# Designing an antibody Fv against a DUF2849 protein

The target was a DUF2849 domain-containing protein from Hyphomicrobiales: MVVKVLTANRLIDGQAVWLGADGSWQETIDGALVARHVEAVEALEDAGKVAAKANLVVDVNVIDVEEREEGLYPIRLRERIRLSGPTIVTFGDLPLEKPELKRAS

The starting Fv, with heavy (H:) and light (L:) chains each numbered sequentially: VH: QITLKESGPTLVKPTQTLTLTCTFSGFSLDAVLVIFSWIRQPPGKALEWLASISWSDRKYYNPSLKSRLTVTKDTSKNQVVLTMTNMDPVDTATYYCARSIGFYPAYWGQGTLVTVSS VL: DIQMTQSPSSLSTSVGDRVTITCRASQDISKNLAWYQQKPGKAPKLLIYDANKLESGVASRFSGSGSGTDFTFTISSLQPEDVATYFCQQYYEMRSTFGQGTKLEIK

Computed backbone of the complex, before any changes:
Amino acid sequence: MVVKVLTANRLIDGQAVWLGADGSWQETIDGALVARHVEAVEALEDAGKVAAKANLVVDVNVIDVEEREEGLYPIRLRERIRLSGPTIVTFGDLPLEKPELKRAS
Amino acid sequence: QITLKESGPTLVKPTQTLTLTCTFSGFSLDAVLVIFSWIRQPPGKALEWLASISWSDRKYYNPSLKSRLTVTKDTSKNQVVLTMTNMDPVDTATYYCARSIGFYPAYWGQGTLVTVSS
Amino acid sequence: DIQMTQSPSSLSTSVGDRVTITCRASQDISKNLAWYQQKPGKAPKLLIYDANKLESGVASRFSGSGSGTDFTFTISSLQPEDVATYFCQQYYEMRSTFGQGTKLEIK
Repeated sequence: MVVKVLTANRLIDGQAVWLGADGSWQETIDGALVARHVEAVEALEDAGKVAAKANLVVDVNVIDVEEREEGLYPIRLRERIRLSGPTIVTFGDLPLEKPELKRAS
Repeated sequence: QITLKESGPTLVKPTQTLTLTCTFSGFSLDAVLVIFSWIRQPPGKALEWLASISWSDRKYYNPSLKSRLTVTKDTSKNQVVLTMTNMDPVDTATYYCARSIGFYPAYWGQGTLVTVSS
Repeated sequence: DIQMTQSPSSLSTSVGDRVTITCRASQDISKNLAWYQQKPGKAPKLLIYDANKLESGVASRFSGSGSGTDFTFTISSLQPEDVATYFCQQYYEMRSTFGQGTKLEIK
């Protein structure tokens, strides 16, 4: 089933974040607040605007995810890549952690 | 600790307007999605959702009561206010305010019984 | 309007018994269902959210299951303090609706 979650990048450090059920940003998609109807999607969009106006986040997006038994699975590849955090390569060999294993399971 | 407390009159005459205030504390200032709801329970009957308001000022009303309801907020006072016009004895109920986690009410006030009687 | 039909309306059983209460939604609500406990003169207390997830601080004898239209709430071993009314609530849409409740008593 395709549903929606809110994601952004935290302004202070560029960390990928997802809006959690408590209304605060979290660094994993696990437990992200899921919107299943139009009014809930509007609430996610409004939260994104509030956070962007307050200079907390940038690149705010409401994205499509599938609810699977193993967790939330973003439909778009770029969003699946973001699940492993910022892609900072300090010495050229720091891999993205757990991107496809978490999404495949 | 999140707390909510309803305040307002406990006795209202038919046709009068009810105004209830929910005062809350203890929620995170970092939260960007906060939804409050007003829910009532007539004695011995099921709970009935009345209205909700988000901190971004989106408002939602029970369609069967929409013409009688107004919900507002005052973030500087940590208050959510419900106004219900043209009260009738069938509106006698305990009125609750609640704060959601996500989209379900998780933290409830103790409620205030409002009796509508001549 | 999404109607929630809850059964039974009342139940009397013994300490230590397994208690089962059901809710049926008039349409598919996925897992957008919560279960509450309400004692006389008190506000509802959230026990279960997202159909099967236990709220923090709630005893593990409480559980929920189901998806779509049919949902079950279970107390694995009834305790004296569990005497209350229990009800479900759908939040598939902002216009929430509630089951009428199940009054649980001990014989």

All structures and binding outcomes here are a model's in silico predictions, not measurements.

## Around the target's acidic helix

Round 1 combined H:Arg58Tyr and L:Tyr92Arg. H:Arg58 had formed salt bridges with target Glu42 and Asp46, while the L:Tyr92 backbone hydrogen-bonded to target His37. Predicted binding versus the starting design: weaker. H:Tyr58 only rested against Asp46, and L:Arg92 sat near the positively charged target Arg36. Lost attraction and added repulsion probably both contributed, and the starting design remained the current lead.

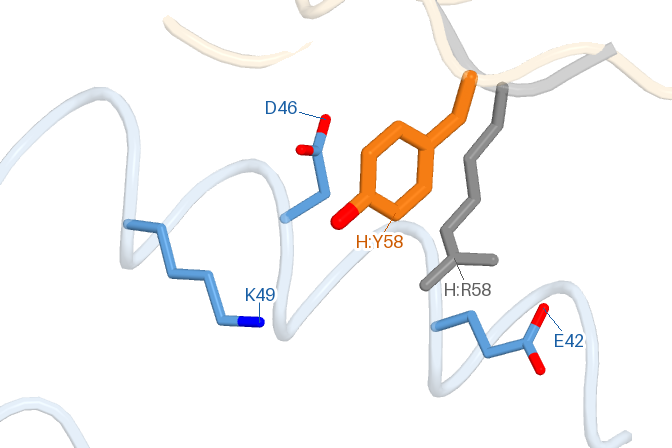
H:Arg58Tyr beside target Glu42, Asp46 and Lys49, with the old side chain gray, the new one orange and target residues blue. Only one of the repeated predictions is pictured each time, with dashes for its possible hydrogen bonds; the text counts only contacts that most of the models share.

Round 2 paired H:Trp55Phe with H:Ser56Val. The tryptophan had made no lasting contact, and the serine had hydrogen-bonded to target Asp46. This variant was predicted to bind more avidly than the current lead, and replaced it. H:Phe55 lay against target Asp46, Ala47 and Val50, H:Val56 touched Asp46, and H:Tyr60 gained a hydrogen bond to target Glu42, though some hydrogen bonds elsewhere disappeared. The more hydrophobic pair may have fitted the helix's small nonpolar side chains better.

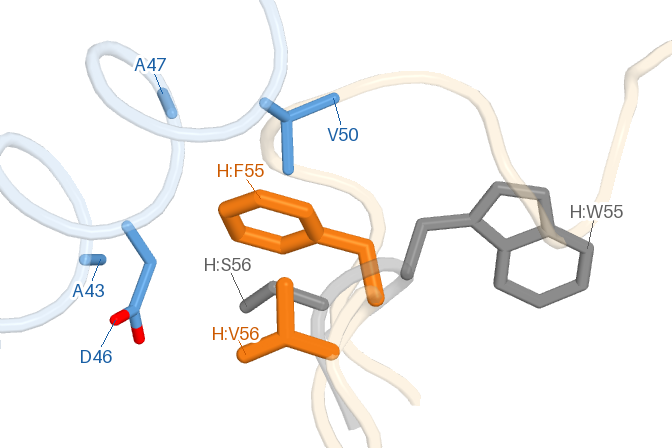
H:Trp55Phe and H:Ser56Val beside target Ala43, Asp46, Ala47 and Val50.

Round 3 tried H:Ser100Leu, at a CDR-H3 position with no persistent target contact. For predicted binding, the mutation was inconsequential, and it was not kept. Leucine did not engage the target either, which probably explained the indifference.

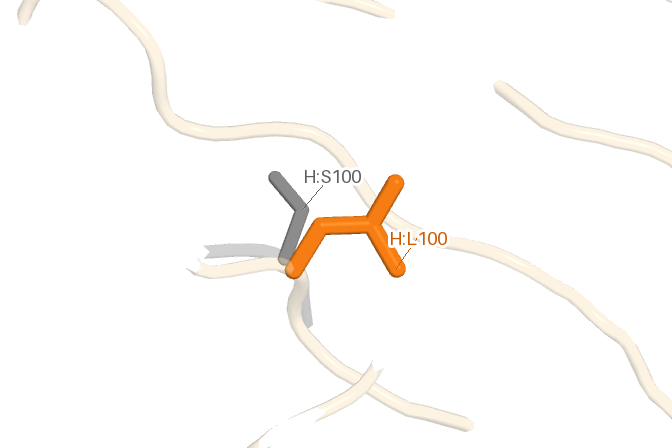
H:Ser100Leu, with no target residue near enough to draw.

Round 4 combined H:Phe55Trp, at the ring lying on the helix, with L:Asn32Asp, at a residue touching target Arg36. Modelled binding versus the current lead: equivalent, so neither was retained. L:Asp32 formed a salt bridge with Arg36, while H:Trp55 lost steady contact with the helix. A gain may have offset a loss, or both effects may have been small.

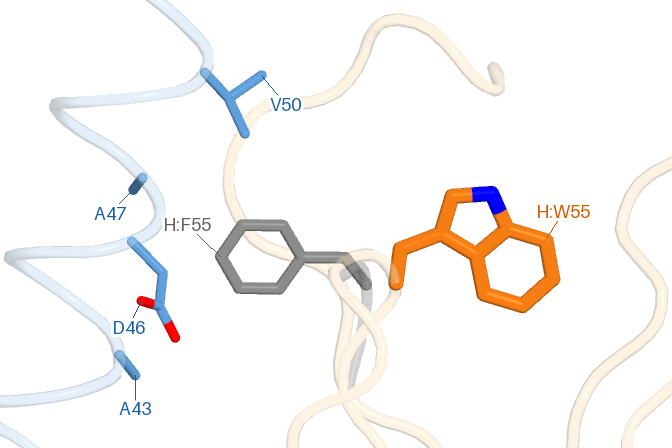
H:Phe55Trp beside target Ala43, Asp46, Ala47 and Val50.

Round 5 introduced H:Val56Glu where valine had leaned on target Asp46. The variant was expected to bind less avidly than the current lead. Glutamate touched target Asp46 and Val50, but neighbouring H:Phe55 came away from target Asp46 and Ala47, and H:Tyr60 lost its hydrogen bond. A carboxylate facing an acidic helix plausibly repelled it enough to disturb the loop.

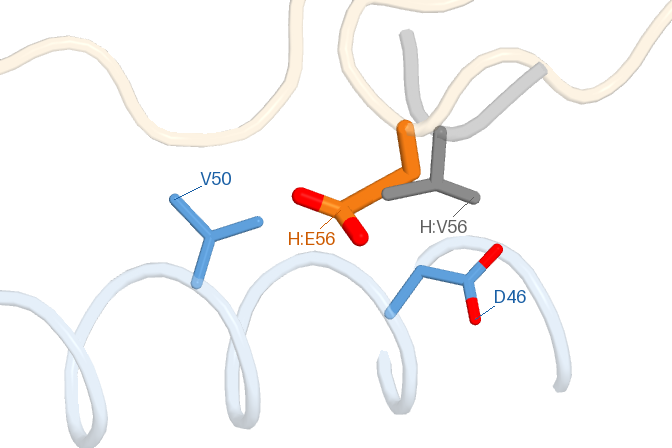
H:Val56Glu beside target Asp46 and Val50.

## The nonpolar patch and its borders

Round 6 made H:Leu33Asp and L:Tyr92Ala. The leucine had nestled among target Leu19, Leu33, Ala43 and Ala47, whereas the tyrosine only grazed target His37. For computed binding, the pair was very harmful. H:Asp33 held no stable contact, and L:Ala92 merely brushed target Arg36 and His37. Burying a charge among nonpolar groups is costly, making aspartate the likelier cause, although it was not tested alone.

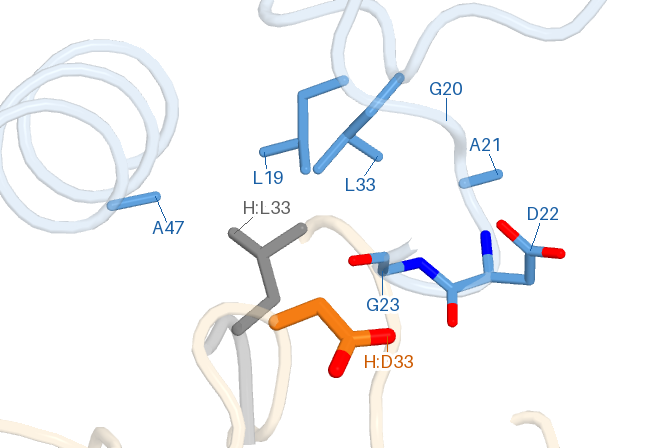
H:Leu33Asp with target Leu19, Ala21, Gly23, Leu33 and Ala47.

Round 7 combined H:Leu33Ala, in the same nonpolar patch, with H:Arg58Asn, at the arginine bridging target Glu42 and Asp46. Predicted binding versus the current lead: far weaker. The Fv could not be placed reliably on the target, so no new contacts could be read. Shortening a hydrophobic side chain and removing a complementary charge may have cost two anchors at once.

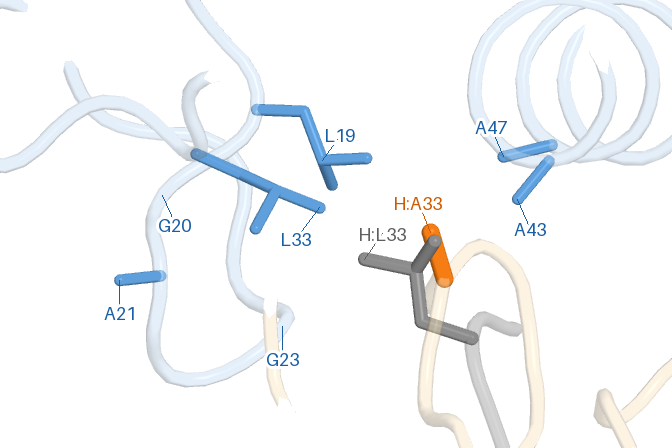
H:Leu33Ala with target Leu19, Leu33, Ala43 and Ala47.

Round 8 tested H:Leu33Phe with H:Phe103Gln. H:Phe103 had shared the patch with H:Leu33, covering target Leu33, Ala40 and Ala43. The variant was predicted to bind much less avidly than the current lead. H:Phe33 kept the leucine's partners, while H:Gln103 hydrogen-bonded to the target Val34 backbone and touched target His37 and Ala40. Backbone hydrogen bonds from L:Tyr91 and L:Met94 were lost. Extra bulk at H:33, polarity at H:103, or both could have been responsible.

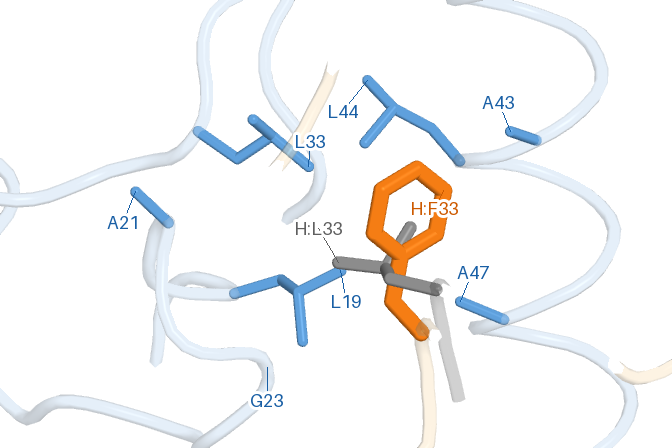
H:Leu33Phe with target Leu19, Leu33, Ala43, Leu44 and Ala47.

Round 9 joined H:Arg58His to H:Phe103Tyr, changing both the arginine at the acidic pair and the ring on the nonpolar patch. For modelled binding, the combination was harmful. H:His58 made hydrogen bonds to target Glu42 and Asp46 in place of salt bridges. H:Tyr103 bonded to the target Ala40 backbone but left target Leu33 and Ala43. The new hydrogen bonds apparently did not repay the lost charge pairing and hydrophobic contact.

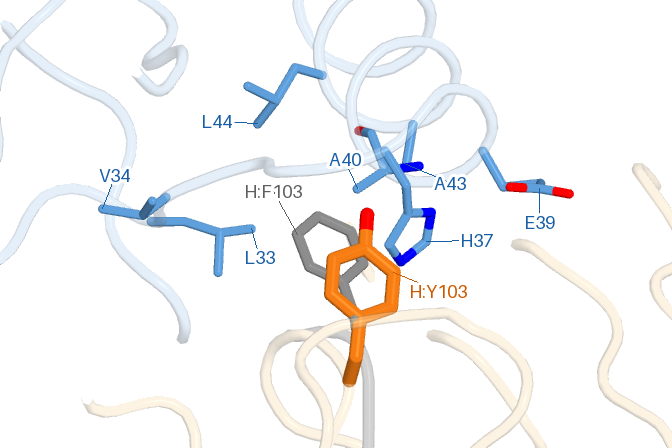
H:Phe103Tyr with target Leu33, Val34, His37, Ala40 and Ala43.

Round 10 combined H:Val56Glu and L:Met94Phe. Valine had touched target Asp46, and methionine had lain against target Glu39, also bonding to it through the backbone. Expected binding versus the current lead: weaker. L:Phe94 stayed against Glu39 without the hydrogen bond, and H:Glu56 again reached target Val50 as H:Phe55 lost its hold on the helix. Given round 5, glutamate could account for the decline, and phenylalanine did not rescue it.

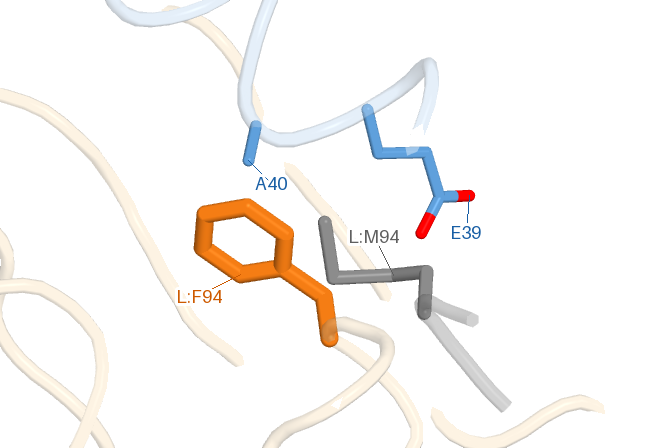
L:Met94Phe beside target Glu39 and Ala40.

## Around CDR-L1 and CDR-H1

Round 11 paired H:Ser100Leu with L:Asn32Tyr. The serine had no regular target partner, and the asparagine rested on target Arg36. The variant was predicted to bind more avidly than the current lead, and both mutations were carried forward. L:Tyr32 kept the Arg36 contact and reached target Glu67 with a hydrogen bond. The pose shifted, letting H:Val32 and H:Leu33 pair their backbones with that of target Gly23 while H:Phe55 lost some helix contact. Because H:Leu100 still had no steady contact and had been neutral alone, tyrosine was the probable source of the gain.

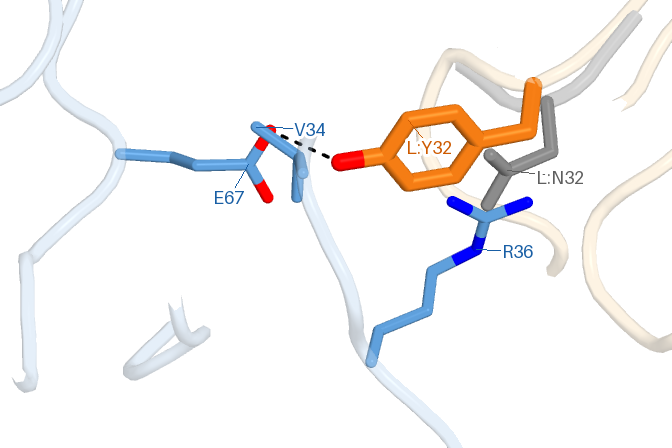
L:Asn32Tyr with target Val34, Arg36 and Glu67, the old binder overlaid on the new pose.

Round 12 tried L:Tyr32Asp, replacing the ring that spanned target Arg36 and Glu67. For computed binding, the mutation was inconsequential, and tyrosine stayed. Aspartate formed a salt bridge with Arg36 and L:Ser30 gained a hydrogen bond to it, but the links from L:Lys31 and L:Tyr32 to Glu67 were lost. The loop seemed to have two comparable ways of engaging this mixed-charge surface.

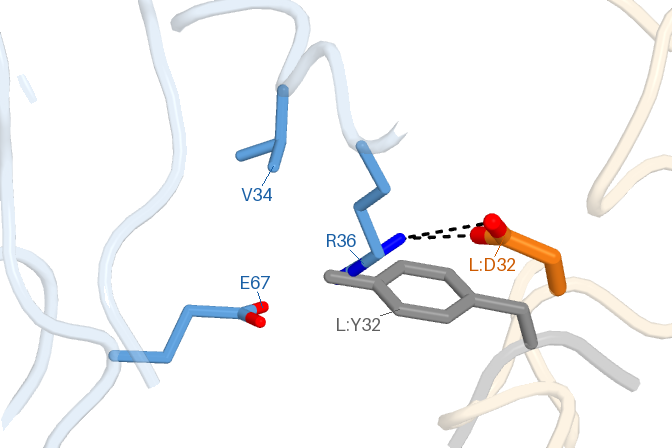
L:Tyr32Asp beside target Val34, Arg36 and Glu67.

Round 13 repeated L:Tyr32Asp together with H:Leu33Asn. In this pose the leucine had contacted target Leu19 and Ala43 and bonded through its backbone to target Gly23. Predicted binding versus the current lead: weaker. L:Asp32 again paired with target Arg36, while H:Asn33 only skimmed target Ala21, Leu33 and Ala43. Since the aspartate alone had been neutral, the loss pointed to asparagine, suggesting that even an uncharged polar group suited the patch poorly.

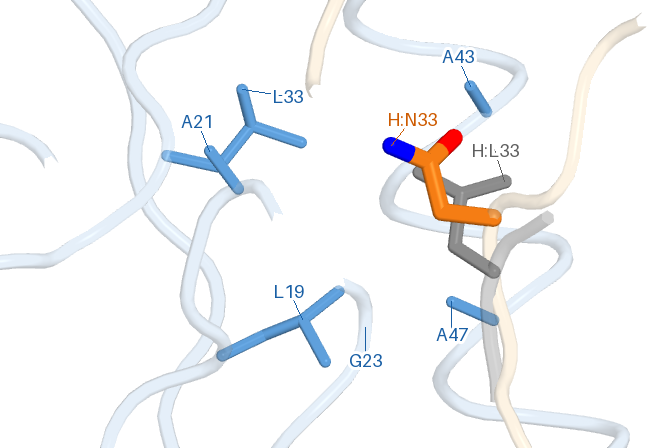
H:Leu33Asn with target Leu19, Ala21, Gly23, Leu33 and Ala43.

Round 14 made H:Phe36Val, at a CDR-H1 residue without sustained target contact. The variant was expected to bind more avidly than the current lead, and took its place. Valine made no steady contact either. However, H:Val32 now reached target Leu19 and H:Leu33 reached target Ala21 and Leu33, while their backbone bonds to target Gly23 were lost. Direct contacts did not explain the gain, but a smaller side chain may have let the loop settle differently on the patch.

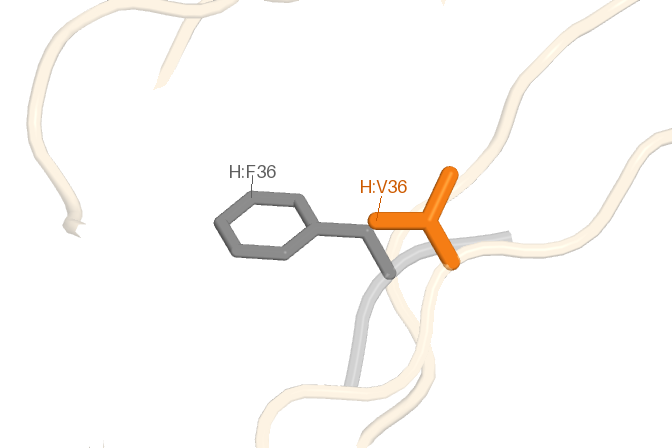
H:Phe36Val, with no target residue close enough to show.

Round 15 combined H:Phe55Trp and L:Tyr32Asn. In the current lead, the phenylalanine lay on target Asp46 and Ala47, and the tyrosine touched target Met1 and Arg36 and bonded to target Glu67. For predicted binding, the double reversion was harmful. H:Trp55 did contact the helix this time, at Ala43, Asp46 and Ala47. L:Asn32 hydrogen-bonded to Arg36 but reached neither Met1 nor Glu67, and L:Lys31 lost its salt bridge. Asparagine's shorter reach was a plausible cause, though tryptophan's bulk could also have mattered.

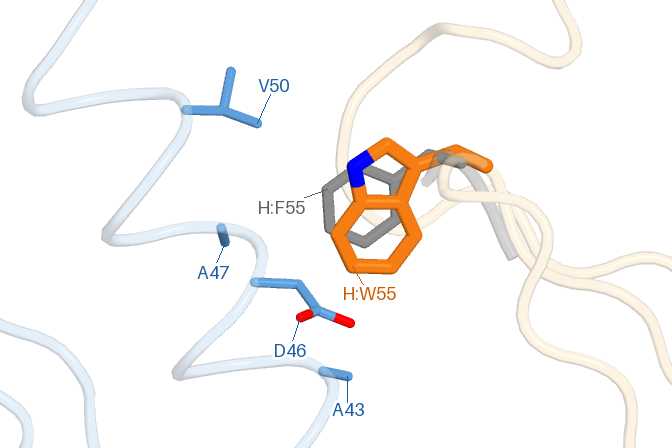
H:Phe55Trp with target Ala43, Asp46, Ala47 and Val50.

Round 16 paired L:Lys31Tyr with L:Tyr32Asn. Both old residues had engaged target Glu67, the lysine through a salt bridge and the tyrosine through a hydrogen bond. The variant was modelled as binding less avidly than the current lead. L:Tyr31 found no stable partner, and L:Asn32 touched only target Arg36. New salt bridges from H:Arg58 and L:Asp50 apparently could not compensate for letting go of target Glu67 and Met1.

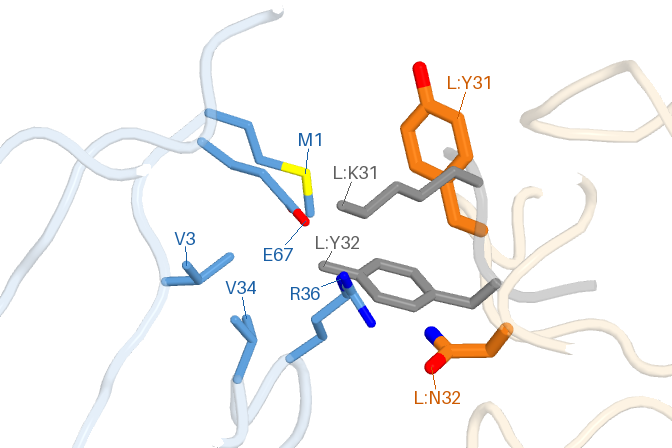
L:Lys31Tyr and L:Tyr32Asn with target Met1, Val3, Val34, Arg36 and Glu67.

## The start of the helix

Round 17 tested H:Phe103Leu with L:Met94Gln. The phenylalanine had covered target Leu33, Ala40 and Ala43, and the methionine target His37 and Glu39. Computed binding versus the current lead: equivalent, and neither mutation was kept. H:Leu103 retained target Leu33 and Ala40, and L:Gln94 retained Glu39. Unlike glutamine or tyrosine at H:103, leucine stayed in touch with target Leu33, so a wholly nonpolar side chain may have mattered more than a ring.

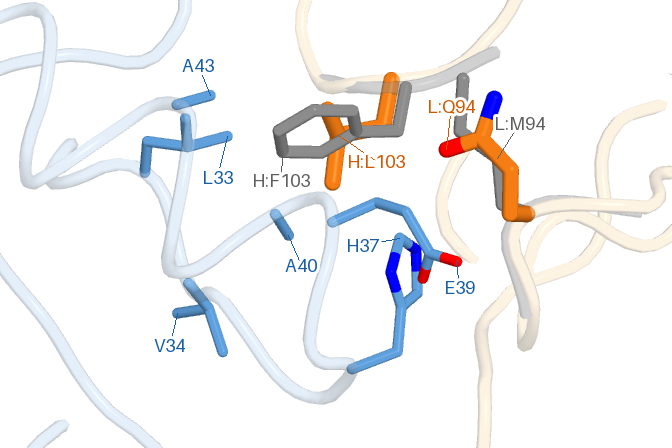
H:Phe103Leu and L:Met94Gln with target Leu33, His37, Glu39, Ala40 and Ala43.

Round 18 introduced H:Tyr60Lys, where tyrosine had rested on target Glu39 and hydrogen-bonded to target Glu42. For predicted binding, the mutation was inconsequential, and the current lead stood. Lysine kept the Glu39 contact, and both it and H:Arg58 formed salt bridges with Glu42. Charged groups must shed water to pair, which may explain why these bridges offered no advantage over tyrosine's contacts.

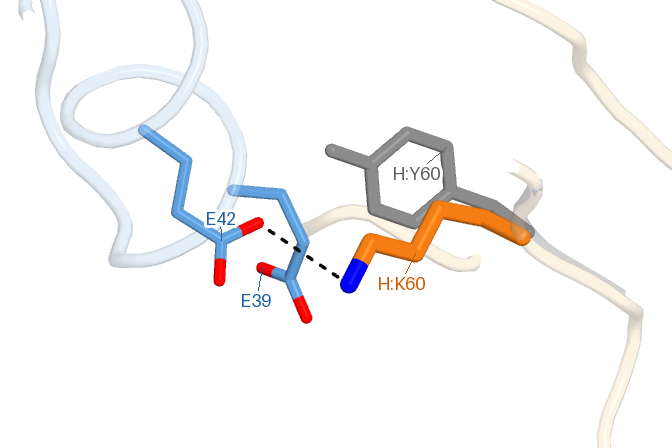
H:Tyr60Lys beside target Glu39 and Glu42.

## The whole interface

The best design came from round 14 and carried H:Phe36Val, H:Trp55Phe, H:Ser56Val, H:Ser100Leu and L:Asn32Tyr. It was predicted to bind far more strongly than the starting Fv, with a confidently modelled interface.

Its sequence: VH: QITLKESGPTLVKPTQTLTLTCTFSGFSLDAVLVIVSWIRQPPGKALEWLASISFVDRKYYNPSLKSRLTVTKDTSKNQVVLTMTNMDPVDTATYYCARLIGFYPAYWGQGTLVTVSS VL: DIQMTQSPSSLSTSVGDRVTITCRASQDISKYLAWYQQKPGKAPKLLIYDANKLESGVASRFSGSGSGTDFTFTISSLQPEDVATYFCQQYYEMRSTFGQGTKLEIK

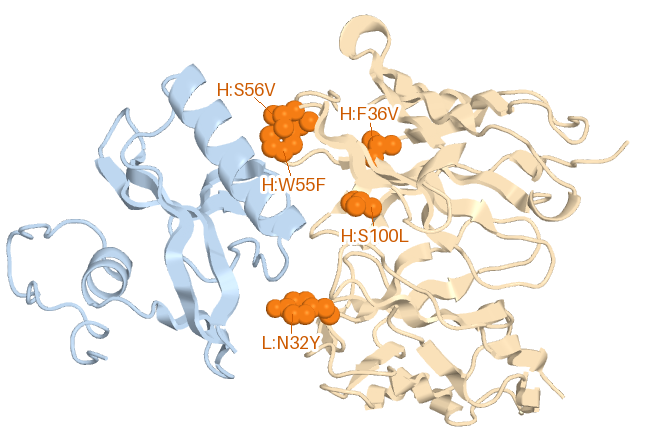
The final complex, with the target pale blue, the binder pale orange and side chains that differ from the start as orange spheres.

The predictions favored a hydrophobic centre bordered by complementary polar groups. The patch around target Leu19, Leu33, Ala40, Ala43 and Ala47 was best served by leucine at H:33, supported by H:Val32 and by phenylalanine or leucine at H:103. Valine was preferred to phenylalanine at H:36, probably indirectly. Along the acidic helix, the favored arrangement was nonpolar H:Phe55 and H:Val56, positive H:Arg58 against target Asp46, and tyrosine or lysine at H:60 against target Glu42. On the light chain, it was L:Lys31 and L:Tyr32 reaching target Glu67, with L:Asp32 against target Arg36 as a comparable alternative.

The predictions argued most clearly against polar or charged residues at H:33 and glutamate at H:56. Designs that changed the size of H:Leu33, gave up H:Arg58, put a polar group at H:103, returned L:Tyr32 to asparagine or placed arginine near target Arg36 also fared worse, although those mutations were only tested in pairs.